Mutational analysis of a nanobody against an actinomycete ATP-binding protein

The target is an ATP-binding protein from Actinomycetes, or possibly one domain of it. The site comprises an exposed β-strand and the neighbouring helices and loops.

Target sequence: MTEQTGTRELEEITSDDTLEHVHALLADLLRTCPVGDMDAMQFELALAEIGANIIEHARDGSTVHLRLEVEVTPDRIEARYRDDGHPARVDLDAVSLPEDVAERGRGLAIAVRVLDELSYRRSDGHNLWRLVRNRTA

Starting binder, a 119-residue nanobody: QVQLVESGGGLVQPGGSLRLSCAASGSTSGINLMGWYRQAPGEQRESVASMDYDGTENYADSVKGRFTISRDNAKNTVALQMNSLKPEDTAVYYCHALRTWDEELRTYWGQGTQVTVSS

Modelled complex:
Amino acid sequence: MTEQTGTRELEEITSDDTLEHVHALLADLLRTCPVGDMDAMQFELALAEIGANIIEHARDGSTVHLRLEVEVTPDRIEARYRDDGHPARVDLDAVSLPEDVAERGRGLAIAVRVLDELSYRRSDGHNLWRLVRNRTA
Amino acid sequence: QVQLVESGGGLVQPGGSLRLSCAASGSTSGINLMGWYRQAPGEQRESVASMDYDGTENYADSVKGRFTISRDNAKNTVALQMNSLKPEDTAVYYCHALRTWDEELRTYWGQGTQVTVSS
């Protein structure tokens, strides 16, 4: 029964622990605002794939500040990532078709498959990702 | 914004054929990938077939050899020719588009068209 609304946020410099912090943030939110098991599992998968993409961009030695907000409403689960890393290479990320394409393309393909909305844009030195999954229960 | 409108669904007997069509309208420049997903009742949505702007095709193993995707980049349309249909192909079929620009990526879904394969 998922009729409550809730929001959680994190903000940090990316590190090897950041994905664990993302998973923990979502788990804490879903403990207080339960959603259907399929919606929870699929949203977590998409959230982690986009998060991993952001963290991977930081591996070229730059300091990347990451902000994540996750919200549950009766209608949906929504997350917004904001980071100040390099722009995502959207052409590479959009090519998700052949099995022998780079690992990054496969993660984006997963997110596309499980989300009702996925968008990315670059604005004022920041990458902005929006993830939405409509709830069935 | 991009709107996707599907057509061509219906009821067909096993072994029959259907052709699905999808037209994209609105802000259609930058549509890189177009394709089809399907969802049966109680199932998760799954990829069926897709084609990028360059013509690279991808198919789910369950439909290879039976389904053929085609795309007209000038008209921003994608079609799915479905031959040798089986009861397990019964699902709502959704058109999907991935729009990419240097600083933007966005996904779009159609409302879906029902395909029913039954004797």

All structures and changes in binding described here are computed, not measured. Numbering is sequential along each chain and follows no antibody scheme. Each variant is made from, and compared with, the best binder so far, termed the incumbent.

In the starting complex, CDR3 runs alongside the target strand, with binder E103, L105 and T107 forming backbone hydrogen bonds to target R122, Y120 and L118, respectively. In the binder framework, Y37 lies against target R113, Q44 hydrogen-bonds to target Q42, and R45 forms a salt bridge with target D116.

1. Relative to the starting design, N58F, T100W and L105D together greatly weaken the predicted association with the target. Originally, N58 in CDR2 rests on target L97, T100 in CDR3 grazes target V90, and L105 sits among target V90, L108, L118 and Y120. The variant cannot be placed reliably on the target. A carboxylate in the hydrophobic patch occupied by L105 is a plausible cause, although the effects of the three mutations cannot be separated.

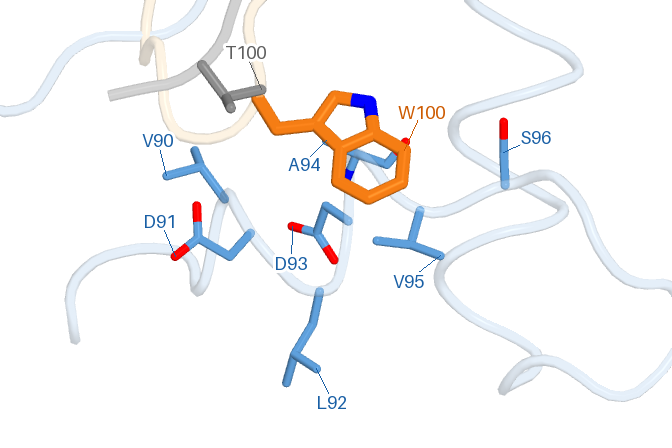
T100W overlaid on the incumbent's pose near target V90 to S96, with the old side chain gray, the new one orange and target residues blue. Each close-up shows one of several predicted models, with close polar atoms joined by dashes; the text follows the consensus of the predictions, so the two can differ.

2. The variant combining D52I, D102N and L105H has far lower predicted affinity than the incumbent. Neither binder aspartate, D52 in CDR2 or D102 in CDR3, has a persistent target contact beforehand, and no dependable binding mode emerges afterwards. Suspicion falls on position 105, where a polar imidazole would meet nonpolar target side chains, but the other mutations may contribute.

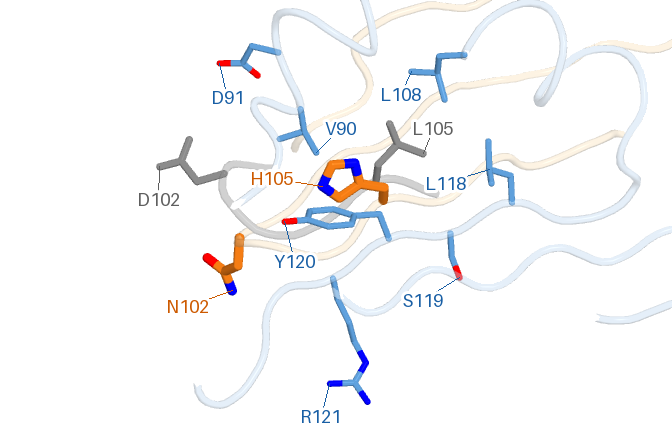
L105H and D102N overlaid on the incumbent's pose, with target V90, D91, L108, L118 and Y120.

3. The binder carrying L33P underperforms the incumbent in modelled binding. Leucine and proline at this CDR1 position both make only glancing contact with target S96, so the contacts do not explain the loss. Proline may restrict the loop's conformation unfavorably.

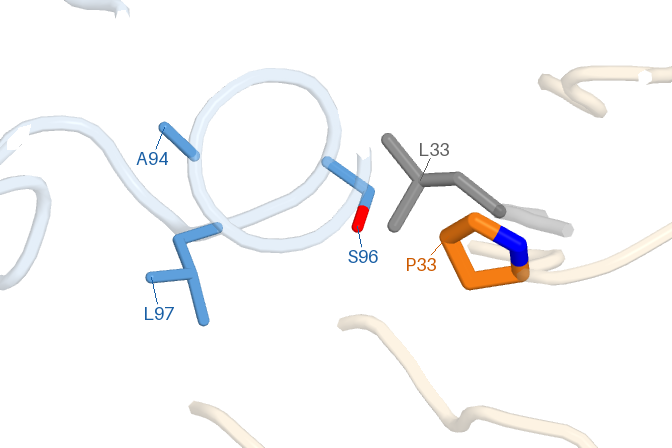
L33P beside target A94, S96 and L97.

4. Following T107R, the complex is predicted to be much less stable. Binder T107 lies against target V112 and L118, and supplements its main-chain pairing with a further hydrogen bond to the L118 backbone. With arginine, the binder's placement becomes uncertain. A long, charged side chain probably fits poorly where the two strands approach so closely.

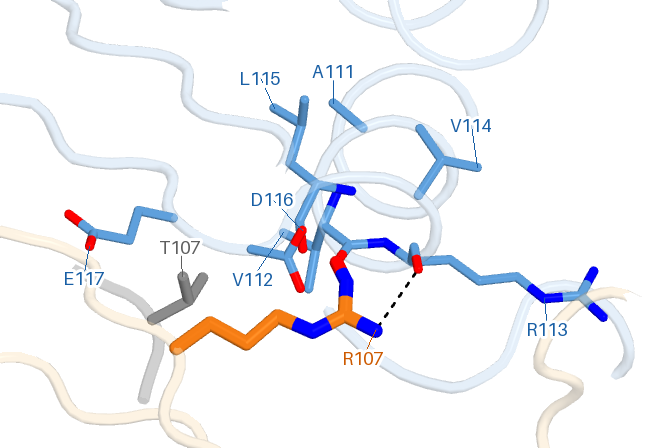
T107R and the target segment from A111 to E117.

5. L105P yields a binder expected to grip the target far less firmly than the incumbent does. Leucine supplies both hydrophobic packing and a backbone hydrogen bond with target Y120, whereas the proline variant has no well-defined bound position. Proline lacks an amide hydrogen, fits β-strands poorly and has a shorter reach, so it could compromise both roles.

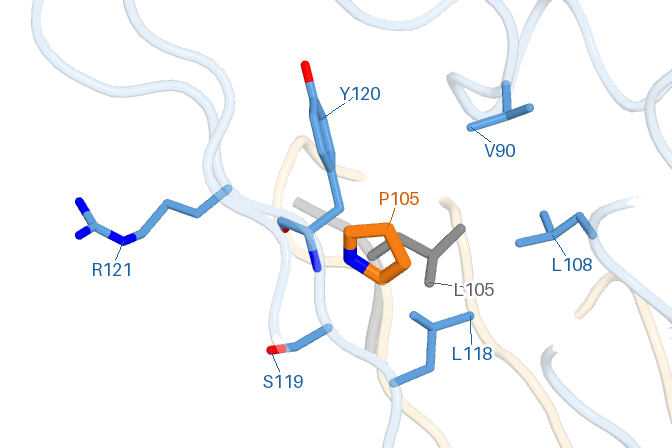
L105P with target V90, L108, L118 and Y120.

6. Relative to the incumbent, D102F sharply weakens the computed association. Binder D102 has no consistent partner on the target, yet its replacement leaves no trustworthy model of the complex. The contacts offer no explanation, though the aspartate may help shape the CDR3 turn that precedes the paired strand. The starting design remains the incumbent.

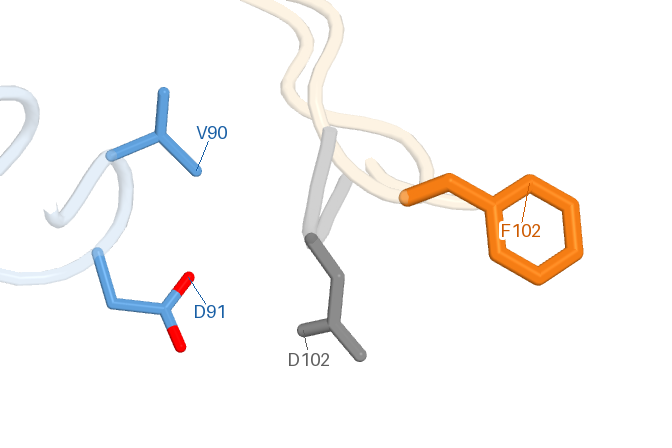
D102F overlaid on the incumbent's pose near target V90 and D91.

7. Variant L105W has higher predicted affinity than the incumbent. Tryptophan keeps the contacts with target V90, L108, L118 and Y120, preserves the backbone bond to Y120, and also reaches target W129. The larger indole appears to fill the hydrophobic patch more completely. Elsewhere, binder S50, A60 and D61 gain contacts with target S96, P98 and D100, respectively, while binder Q44 releases target M38 and Q42. L105W is carried forward.

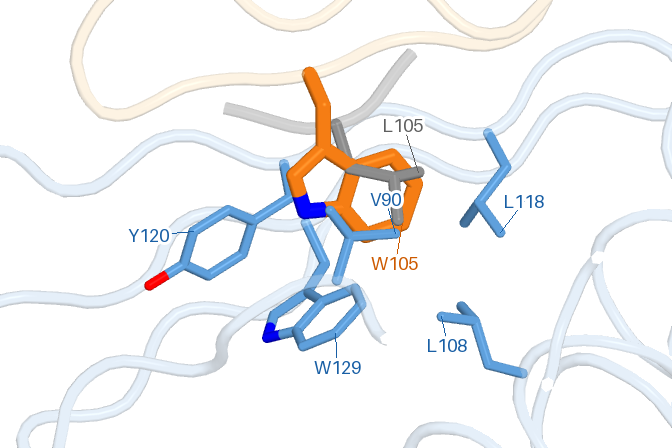
L105W among target V90, L108, L118, Y120 and W129.

8. With L33Y added, the binder falls short of the new incumbent in predicted binding. L33 now rests on target S96, and tyrosine extends this contact to target V95. Binder S47 and S50 gain hydrogen bonds to target S96, but binder N58 loses its own, and binder H96 leaves target V112. The ring seems to rearrange the surrounding contacts at a net cost, and the mutation is not retained here.

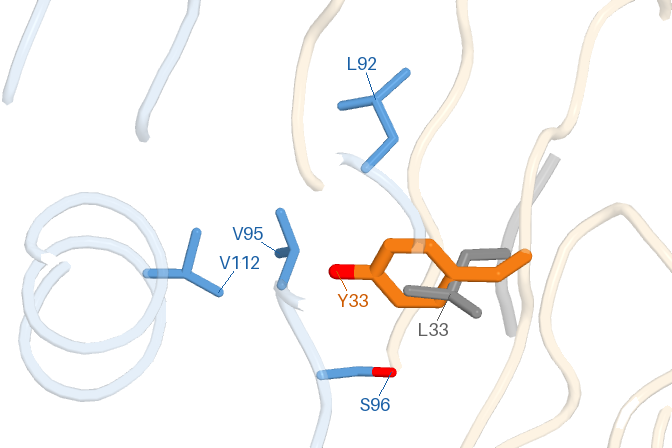
L33Y with target L92, V95, S96 and V112.

9. Following L98F, the modelled complex is about as stable as before. This CDR3 residue exchanges target L92 for target L108, V112 and L118 as the binder shifts position. Binder L33 moves from target S96 to A109 and V112, binder Y37 bonds to the target R113 backbone, and binder S50 and N58 lose their hydrogen bonds to target S96. Gains and losses apparently cancel, and the incumbent is unchanged.

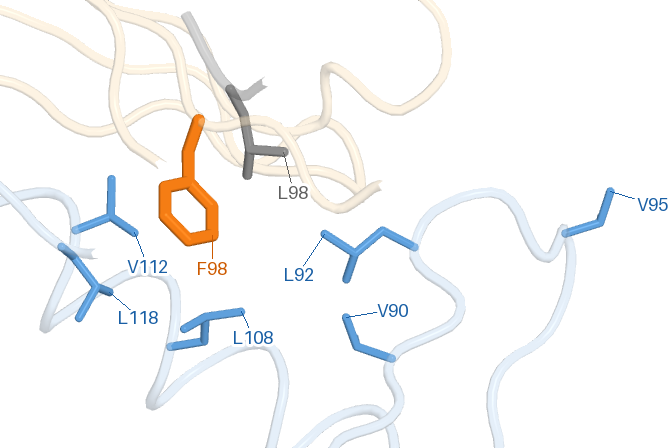
L98F with target L92, L108, V112 and L118.

10. L33Y, S50N and L98I together yield a binder predicted to grip the target more firmly than the incumbent does. Y33 now lies across target L92, D93 and S96 and hydrogen-bonds to both the side chain and the backbone of D93. N50 in CDR2 preserves the serine's bond to the target S96 backbone, while I98 only brushes target L92 and S96. Binder W105 gains contact with target L92, whereas binder N32, N58 and H96 lose interactions with target L92, S96 and V112, respectively. Since L33Y alone is unfavorable, the accompanying mutations may let the tyrosine reach target D93, but no single mutation can be credited. All three are carried forward.

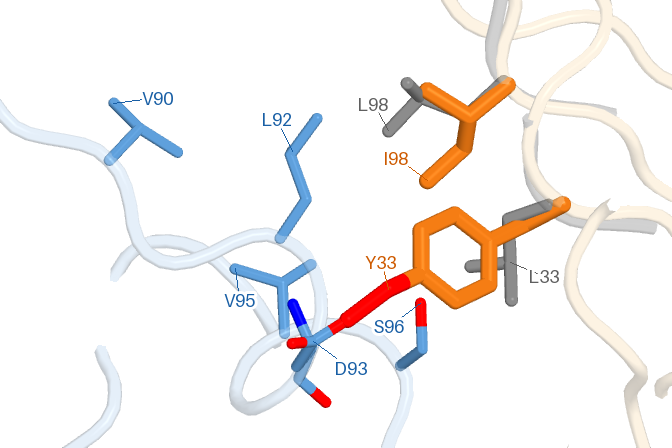
L33Y and L98I with target V90, L92, D93, V95 and S96.

11. Relative to the incumbent, H96K severely weakens the predicted association. Binder H96, at the base of CDR3, has only marginal contact with target V112 at this stage, and the lysine variant finds no reliable orientation. So small a contact hardly accounts for the result. A positive charge may be poorly tolerated near target R113, or may disturb the base of the loop.

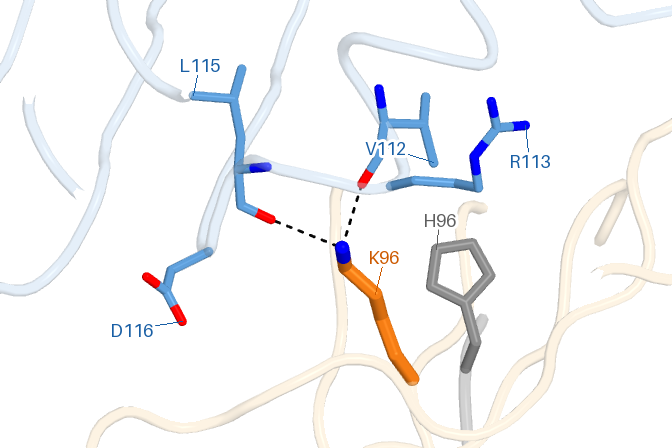
H96K near target V112, R113, L115 and D116.

12. For variant D52K, computed affinity is higher than the incumbent's. Binder D52 sits close to target D93, bringing two negative charges together. Lysine forms a salt bridge with that same residue, and the exchange of repulsion for attraction is the likely source of the gain. D52K is carried forward.

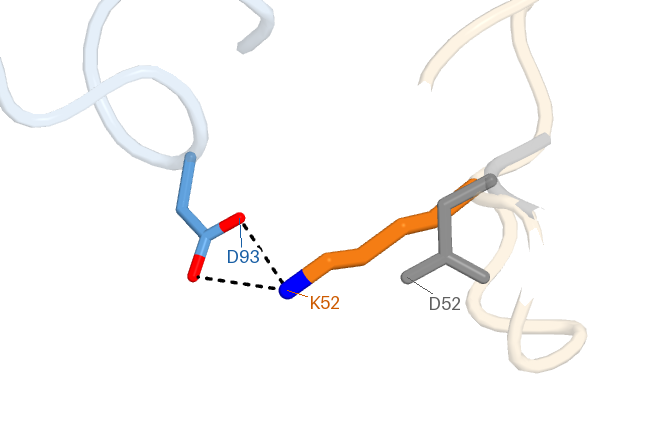
D52K beside target D93.

13. The binder carrying T107S roughly matches the incumbent in predicted binding. Serine keeps the main-chain pairing with target L118 but gives up the additional hydrogen bond and the contact with target V112. Binder R106 also ceases to pack against target E117. Taken with T107R, this suggests that a small side chain compatible with strand pairing matters more than the threonine methyl group. The incumbent keeps T107.

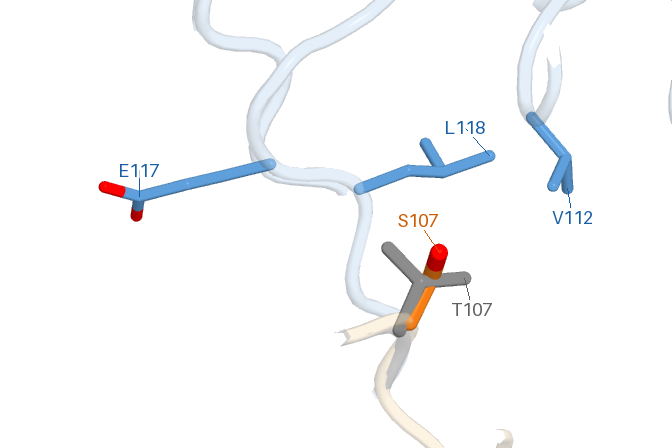
T107S with target V112, E117 and L118.

14. Following W105M, the complex is expected to be far less stable. Methionine retains target V90, L118 and Y120, including the backbone bond, but no longer reaches target L92 or W129. Binder R106 loses its salt bridge and packing with target E117, and binder D61 its packing with target D100. New contacts from binder N32 and T100 to target L92, and a salt bridge from binder R45 to target D116, evidently do not compensate. A flexible hydrophobic chain appears to be a poor substitute for the broad, rigid indole, and W105 stays.

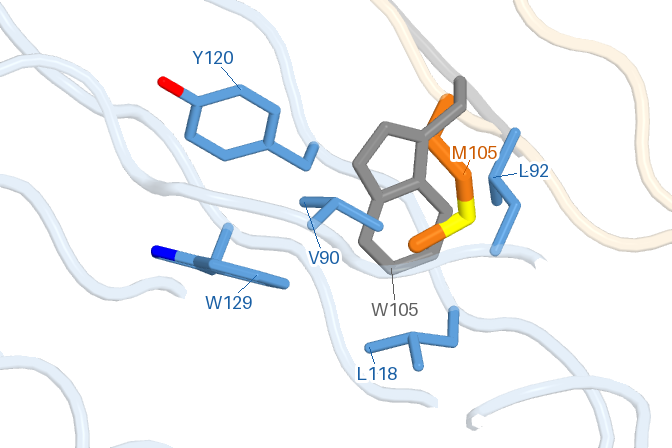
W105M among target V90, L92, L118, Y120 and W129.

15. Y33F, Y59S and E103P together yield a binder whose modelled hold on the target is much weaker than the incumbent's. Beforehand, binder Y33 hydrogen-bonds to target D93, Y59 in CDR2 lightly contacts target P98 and V101, and E103 pairs with the target R122 backbone. No credible bound arrangement is obtained for the variant. Phenylalanine lacks the bonding hydroxyl, serine removes an aromatic ring, and proline may disrupt strand pairing, so any of the three could contribute. None is retained.

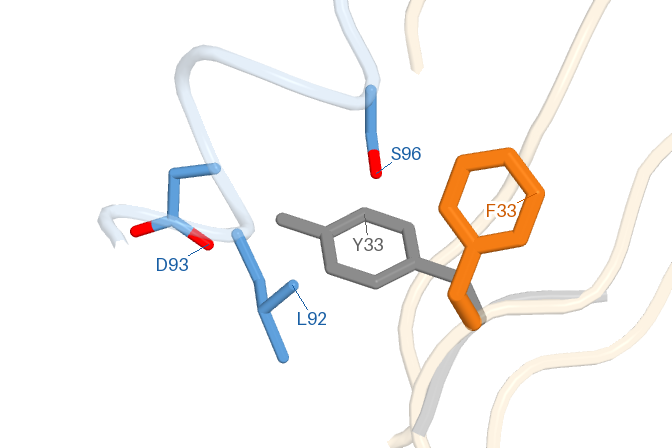
Y33F overlaid on the incumbent's pose with target L92, D93 and S96.

The best design overall is variant 12, which carries L33Y, S50N, D52K, L98I and L105W. It is predicted to bind far better than the starting design, and its interface is modelled with confidence.

Final sequence: QVQLVESGGGLVQPGGSLRLSCAASGSTSGINYMGWYRQAPGEQRESVANMKYDGTENYADSVKGRFTISRDNAKNTVALQMNSLKPEDTAVYYCHAIRTWDEEWRTYWGQGTQVTVSS

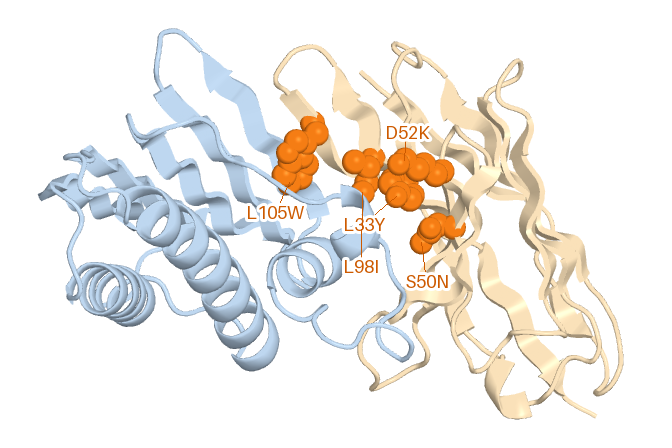
The final complex, with the target pale blue, the binder pale orange and the side chains that differ from the start as orange spheres.

The predictions favor a binder whose CDR3 pairs with target R122, Y120 and L118 through the backbone of positions 103, 105 and 107. Position 105 does best with a large aromatic side chain, tryptophan, spanning target V90, L92, L118, Y120 and W129. Position 107 suits a small residue, either threonine or serine. Near target D93, the models favor a positive charge at binder position 52, along with a hydrogen-bonding tyrosine at 33 when it is accompanied by N50 and I98.

The predictions disfavor proline or methionine in place of the large anchor at binder position 105, arginine at 107, lysine at 96, proline at 33, and an acidic residue facing target D93. Polar residues at 105 and proline at 103 are also suspect, although they are tested only in combinations. The loss with D102F further suggests caution in placing bulky hydrophobic residues in CDR3 simply because a position makes no contact with the target.